# Tuning a minibinder against a C-type lectin domain-containing protein

The target was a C-type lectin domain-containing protein from Durocryptodira, possibly a single domain of the full protein.

Target sequence: MPRVRPVSHAGCTWTGLAPEQLPSETIRGSEKMGPVAYFSLCLLGCLIFNPSLEGVQGVACPRSWLPFHDSCYRYVPQEKTWMEAEADCQNHWHGAHLISIHSAEENNILADYMKWNLTKNSPVWIGLSDPMEDQSWRWTDESPVSFRAWEKGQPNNQNSNEHCVVLERPGFQKWHDYPCDRRFSFICKRKP

Starting binder, 64 residues: SFRTDLLLAFLTFKTAYLEMIKEMEKQGTGEASKKLIAEIKAAFDELQARFVPLLDEIQKIMNQ

This is the structural model for those sequences.
Amino acid sequence: MPRVRPVSHAGCTWTGLAPEQLPSETIRGSEKMGPVAYFSLCLLGCLIFNPSLEGVQGVACPRSWLPFHDSCYRYVPQEKTWMEAEADCQNHWHGAHLISIHSAEENNILADYMKWNLTKNSPVWIGLSDPMEDQSWRWTDESPVSFRAWEKGQPNNQNSNEHCVVLERPGFQKWHDYPCDRRFSFICKRKP
Amino acid sequence: SFRTDLLLAFLTFKTAYLEMIKEMEKQGTGEASKKLIAEIKAAFDELQARFVPLLDEIQKIMNQ
Repeated sequence: MPRVRPVSHAGCTWTGLAPEQLPSETIRGSEKMGPVAYFSLCLLGCLIFNPSLEGVQGVACPRSWLPFHDSCYRYVPQEKTWMEAEADCQNHWHGAHLISIHSAEENNILADYMKWNLTKNSPVWIGLSDPMEDQSWRWTDESPVSFRAWEKGQPNNQNSNEHCVVLERPGFQKWHDYPCDRRFSFICKRKP
Repeated sequence: SFRTDLLLAFLTFKTAYLEMIKEMEKQGTGEASKKLIAEIKAAFDELQARFVPLLDEIQKIMNQ
């Protein structure tokens, strides 16, 4: 299957081999990455994973916890009700709760974490709930609610029985309210 | 598990990558800087696209 190389120069009246009309400069068959871009990413990787070159990342998370900024996250695959999930987070680690989410960047990295961690296509509990059942949403860790990622039309409080919140499949970027007695896997969050 | 370790390492790298891009966008306002930033973003997107299927293959092997 021939690859098209649309590199042409109108000024090429000489010929023989017309290098600029052919992939003549060291054709690696890839326009996927420029050498400088690839090198920049390699250097970043070396800096991150070479403790002798960095002072401290500032965040020390337990083994198998995902570090992001000033927090640590752990996916728990066992499916529990929202209340059981929150209790499980607290029982495993002092100061841990179901996740709170405060920026698009945090929401997106957690979405990636879920997309690449899950073998099932089901929602994932987060620490947002409506304990007064009046759409006054609160994080279990008592942090302020400012960032939102509700899907269009959400929360919908279907059957007046949806007071807990998930990251909804398939992208795990959008929030939906669900009955708190449903059983889903979850993510715990703590400070280091 | 090895798969989990690779996933966490990659997400740690992605976090640092996103911070690097933010800082470059804050400092680099010229056309050459914007082009370099776009090239780095494209390179990262390709890297991520190749990494995700690798995790799936590793999981299949480890489940054997």

The starting binder laid its first helix across a hydrophobic surface that included target Leu66, Phe68, Tyr113 and Trp116, with polar links to target Arg63, His69, Glu105 and Asp112. Its second helix also reached target Trp116. All structures and binding outcomes described here came from a prediction model, not from experiments.

## 1. Lys22Phe and Phe44Tyr

Binder Lys22, in helix 1, formed a salt bridge with target Glu105, while binder Phe44, in helix 2, had no consistent partner. Predicted binding was far weaker, and the starting design remained the running best. The variant could not be placed reliably. Losing the charge pair may have contributed, but neither swap was tested alone.

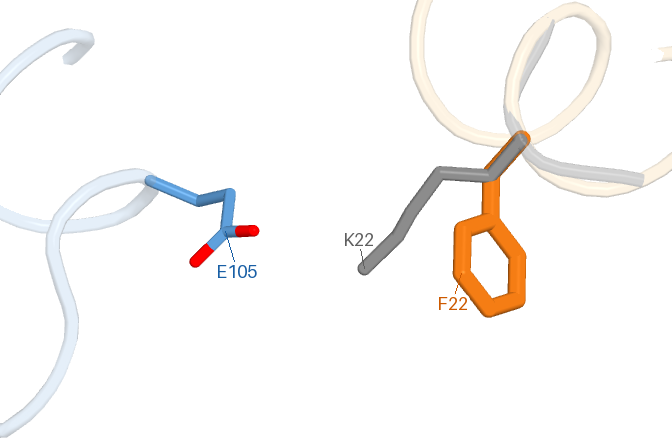
Lys22Phe overlaid on the earlier pose near target Glu105, with the old side chain gray, the new one orange and the target blue. The close-ups each come from a single predicted structure, whose polar contacts are dashed; some don't hold up in repeat predictions, and the text doesn't count them.

## 2. Phe44Met and Leu55Phe

Neither of these helix 2 residues consistently touched the target. The variant was far inferior by the score and was dropped. Its position on the target was uncertain, leaving no contacts to explain the loss.

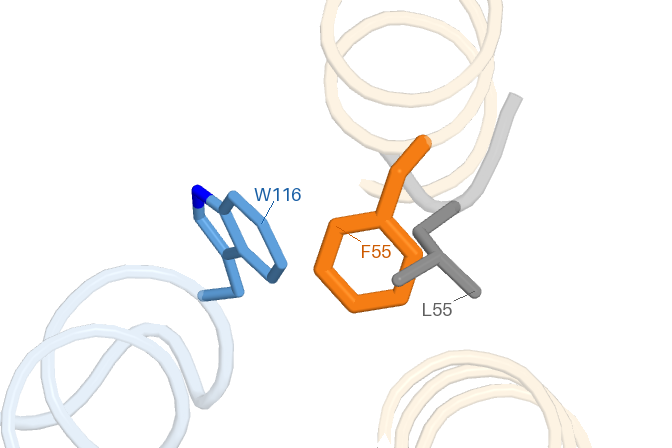
Leu55Phe with target Trp116.

## 3. Phe13Gln

Binder Phe13, in helix 1, rested against target Leu44. Predicted affinity was lower with glutamine, so phenylalanine stayed. The binder shifted, bringing Gln13 to target Leu47 and binder Phe44 to target Leu43. A polar amide probably suited this greasy target helix less well than an aromatic ring.

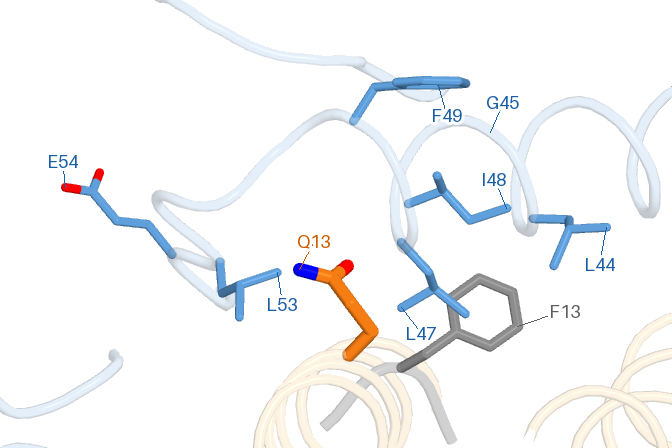
Phe13Gln with target Leu44, Gly45, Leu47, Ile48 and Phe49.

## 4. Thr4Glu and Arg50Lys

Binder Thr4, in helix 1, had no lasting target contact, and Arg50, in helix 2, only grazed target Lys32. The variant was predicted to bind more tightly and became the running best. Neither new residue engaged the target, so contacts did not explain the gain. Glutamate near a helix's amino terminus can stabilize it, which is one possibility.

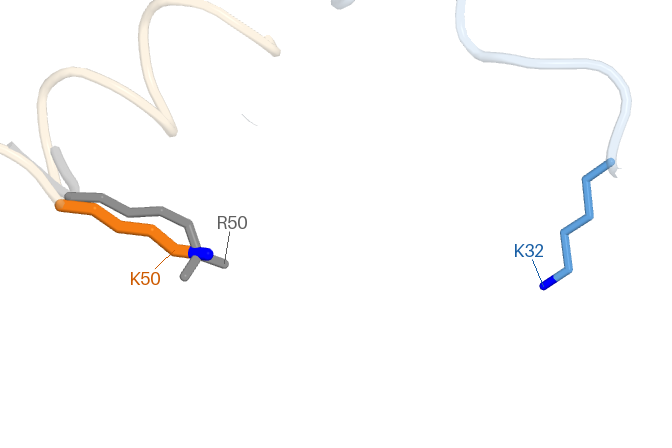
Arg50Lys with target Lys32.

## 5. Ala43Val

Binder Ala43, in helix 2, lightly brushed target Ala37, Tyr38 and Leu41. The swap was expected to reduce affinity and was not kept. Val43 found no stable partner, the pose moved, and binder Ala9, Ala16 and Tyr17 lost their contacts with target Phe49, Leu44 and Leu41, respectively. Branched valine may have been too bulky for such a close approach.

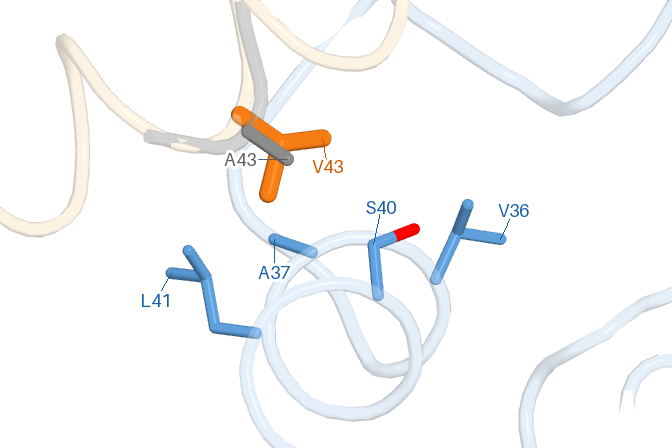
Ala43Val, with the old binder overlaid on the new pose, beside target Val36, Ala37, Ser40 and Leu41.

## 6. Thr12Ala and Gln48Glu

Binder Thr12, in helix 1, touched target Phe49, and binder Gln48, in helix 2, lay against target Trp116. Predicted affinity was much lower, and the running best stood. No dependable binding arrangement emerged. Either trimming the threonine or placing a charge beside the tryptophan could have been responsible.

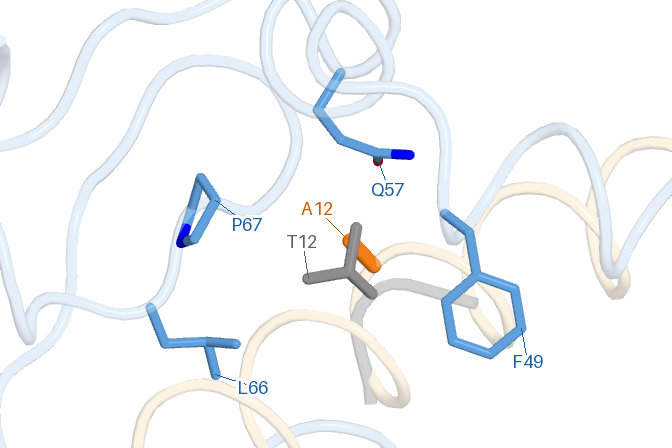
Thr12Ala with target Phe49, Gln57, Leu66 and Pro67.

## 7. Glu19Asp

Binder Glu19, in helix 1, made a hydrogen bond to target His69. Predicted binding was stronger with aspartate, and the swap was carried forward. Asp19 preserved the bond and also nestled against the histidine. The shorter side chain probably held the same acidic group in place with less flexibility to lose.

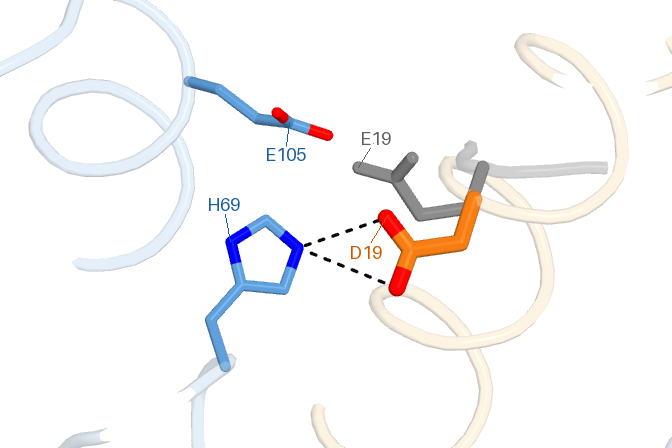
Glu19Asp with target His69 and Glu105.

## 8. Thr12Met

In the running best, binder Thr12 touched both target Phe49 and Pro67. The methionine variant was predicted to bind more weakly and was set aside. Met12 retained only the proline contact, suggesting that compact threonine fitted between the two partners better than a long, flexible chain.

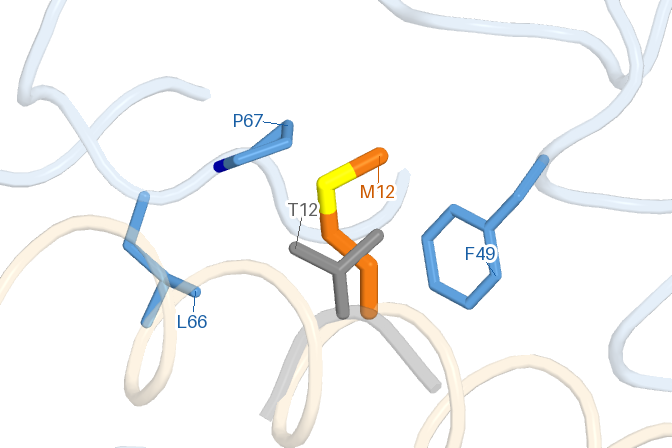
Thr12Met with target Phe49, Leu66 and Pro67.

## 9. Thr15Phe and Ile40Leu

Binder Thr15, in helix 1, met target Phe68, while binder Ile40, in helix 2, met target Ala37, Ser40 and Leu41. By the score, this variant was far inferior, and both swaps were discarded. Its docking was unreliable. The large ring may have crowded the interface, although the reshaped side chain at position 40 could also have mattered.

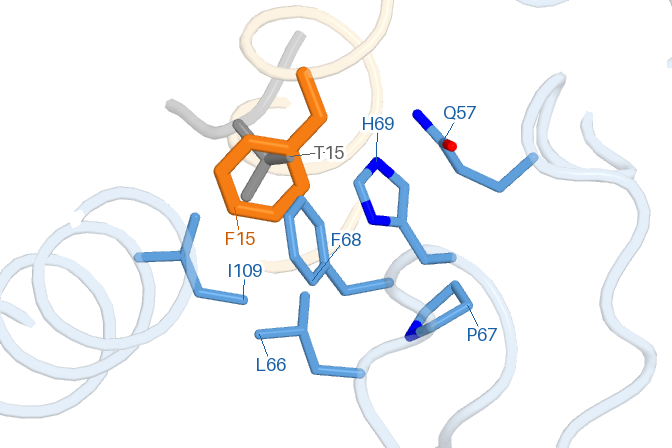
Thr15Phe with target Leu66, Pro67, Phe68, His69 and Ile109.

## 10. Arg3Trp and Phe10Trp

In helix 1, binder Arg3 hydrogen-bonded to the backbone of target Trp116 and touched target Leu118, while binder Phe10 leaned on that same tryptophan. Predicted binding was much weaker, leaving the running best unchanged.

Binder Trp3 touched target Trp116 without the hydrogen bond, and binder Trp10 had no steady partner. Binder Leu55 and Gln59 now reached target Trp116, but binder Leu8, Leu11 and Lys14 lost their packing against target Tyr113, Trp116 and Ile109, respectively. The added bulk plausibly pried helix 1 from its seat.

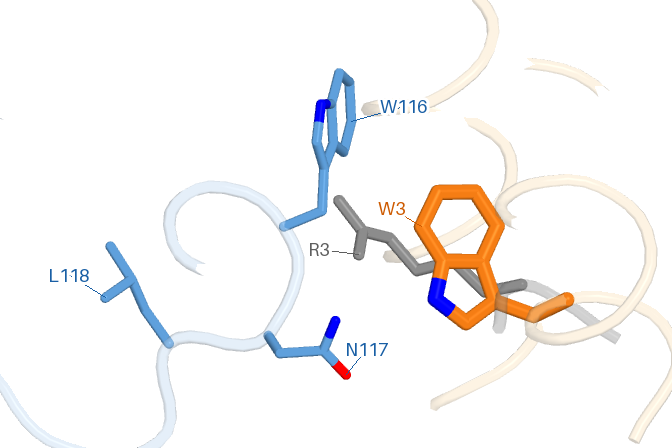
Arg3Trp with target Trp116, Asn117 and Leu118.

## 11. Met20Asp

Binder Met20, in helix 1, lay against target Leu44. The swap was expected to reduce affinity, so methionine was retained. In a shifted pose, Asp20 touched target Trp14 and hydrogen-bonded to target Thr15, while binder Phe13 traded target Leu41, Leu44 and Gly45 for Leu43. A charge was probably unwelcome on the hydrophobic patch, and the new contacts apparently did not compensate.

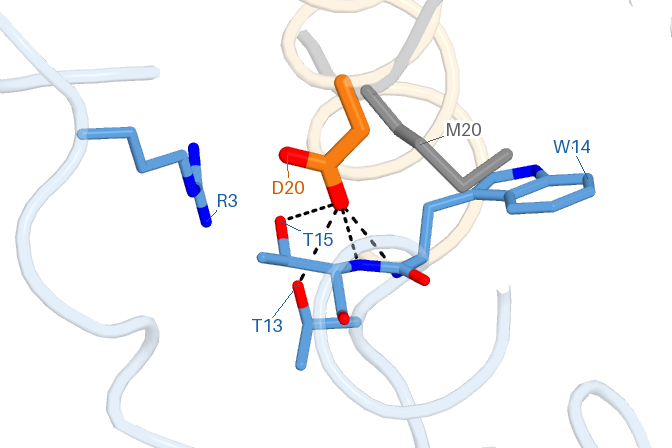
Met20Asp, with the old binder overlaid on the new pose, beside target Arg3, Thr13, Trp14 and Thr15.

## 12. Phe10Ile and Glu39His

Binder Phe10 rested on target Trp116, and binder Glu39, in helix 2, skimmed target Ala37. The pair gave far lower predicted affinity and was rejected. Ile10 still touched the tryptophan, whereas His39 made no lasting contact. Binder Arg3, Phe13 and Ala16 lost their hold on target Leu118, Leu41 and Leu44, respectively. Isoleucine may have been a poor substitute for a flat ring, but its effect was not isolated.

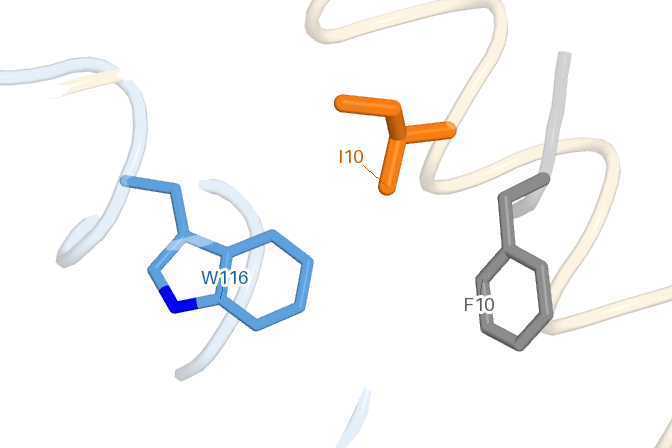
Phe10Ile with target Trp116.

## 13. Pro53Lys and Asp56Glu

In helix 2, binder Pro53 had no regular target partner, and binder Asp56 just reached target Leu118. This variant was superior by the score and became the running best. Neither new side chain held a target contact, so the gain may have come from the binder's own fold: proline disrupts helices, and glutamate favors them more than aspartate does.

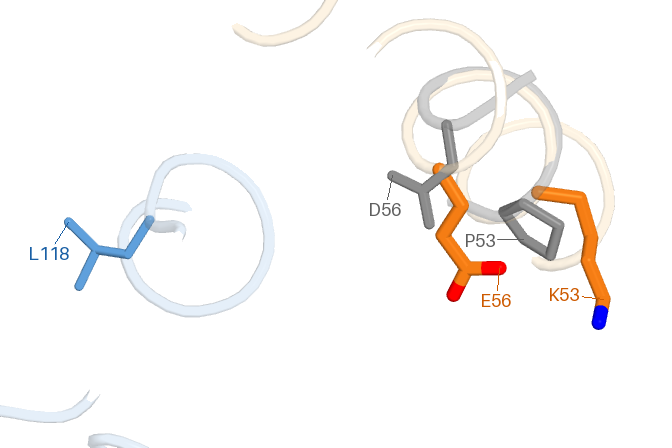
Pro53Lys and Asp56Glu with target Leu118.

## 14. Leu8Ile and Lys14Gly

In helix 1, binder Leu8 sat against target Ser64, Leu66 and Tyr113. Binder Lys14 touched target Ile109 and formed a salt bridge with target Asp112. The variant was predicted to bind far more weakly and was dropped.

Ile8 exchanged target Tyr113 for Trp65, Gly14 had no stable contact, and the shifted binder lost packing against target Leu41, Leu44 and Phe49. Glycine removed the salt bridge and may have loosened the helix, though isoleucine could have shared the blame.

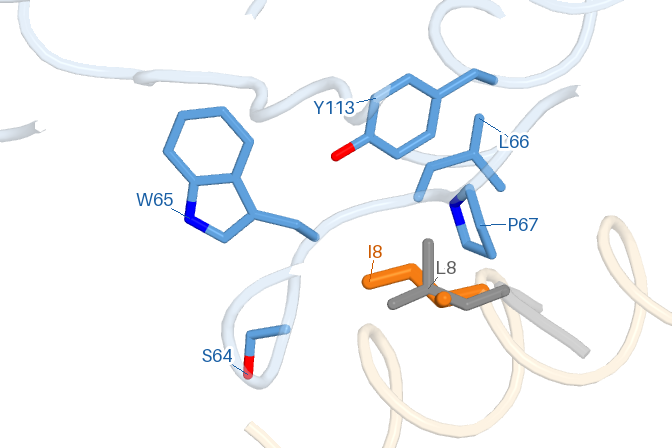
Leu8Ile with target Ser64, Trp65, Leu66, Pro67 and Tyr113.

## 15. Leu8Met and Lys14Tyr

Binder Leu8 again started against target Ser64, Leu66 and Tyr113, and binder Lys14 against target Ile109 and Asp112. Predicted affinity was much lower, and neither swap was kept.

Met8 preserved leucine's partners. Tyr14 touched target Ile109, Asp112 and Trp116 and hydrogen-bonded to the aspartate, while binder Thr15 and Leu18 also gained contact with target Ile109. The extra packing may not have repaid the lost salt bridge, although position 14 never changed without position 8.

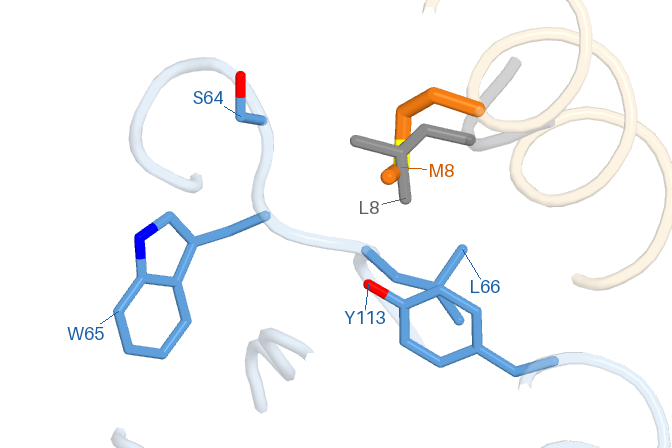
Leu8Met with target Ser64, Trp65, Leu66 and Tyr113.

## The final design and the target's preferences

The overall best was variant 13, carrying Thr4Glu, Glu19Asp, Arg50Lys, Pro53Lys and Asp56Glu. Its predicted binding was far stronger than the starting design's, and its interface was modelled with confidence.

Final sequence: SFREDLLLAFLTFKTAYLDMIKEMEKQGTGEASKKLIAEIKAAFDELQAKFVKLLEEIQKIMNQ

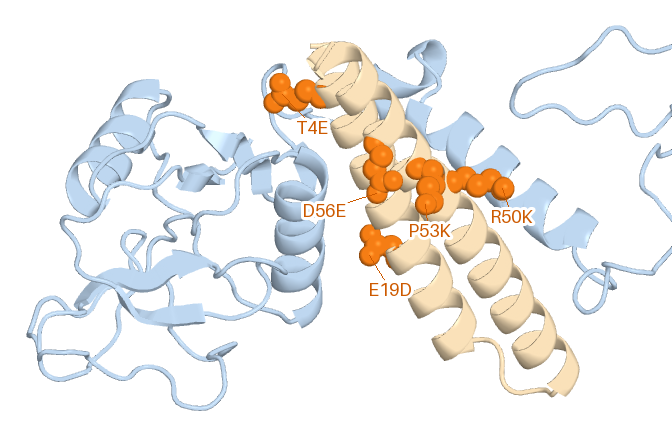
The final complex, with the target pale blue, the binder pale orange and side chains that differ from the start as orange spheres.

The predictions favored a hydrophobic face on helix 1. Binder Leu7, Leu8, Phe10 and Leu11 covered the region around target Leu66, Tyr113 and Trp116, supported by binder Gln48 and Val52. Binder Phe13, Ala16, Tyr17, Met20 and Ile40 covered the target helix from Ala37 to Phe49. The favored polar links joined binder Arg3 to the backbone of target Trp116, binder Lys14 to target Asp112, and a short acid at binder position 19 to target His69. Away from the interface, helix-friendly residues appeared helpful.

Single swaps argued against glutamine at binder position 13, an acid at 20, and larger side chains at 12 and 43. Paired swaps suggested, less directly, keeping Phe10, Lys14, Phe44 and a small residue at 15. Overall, the predictions favored preserving the close hydrophobic fit and avoiding swaps that displaced it.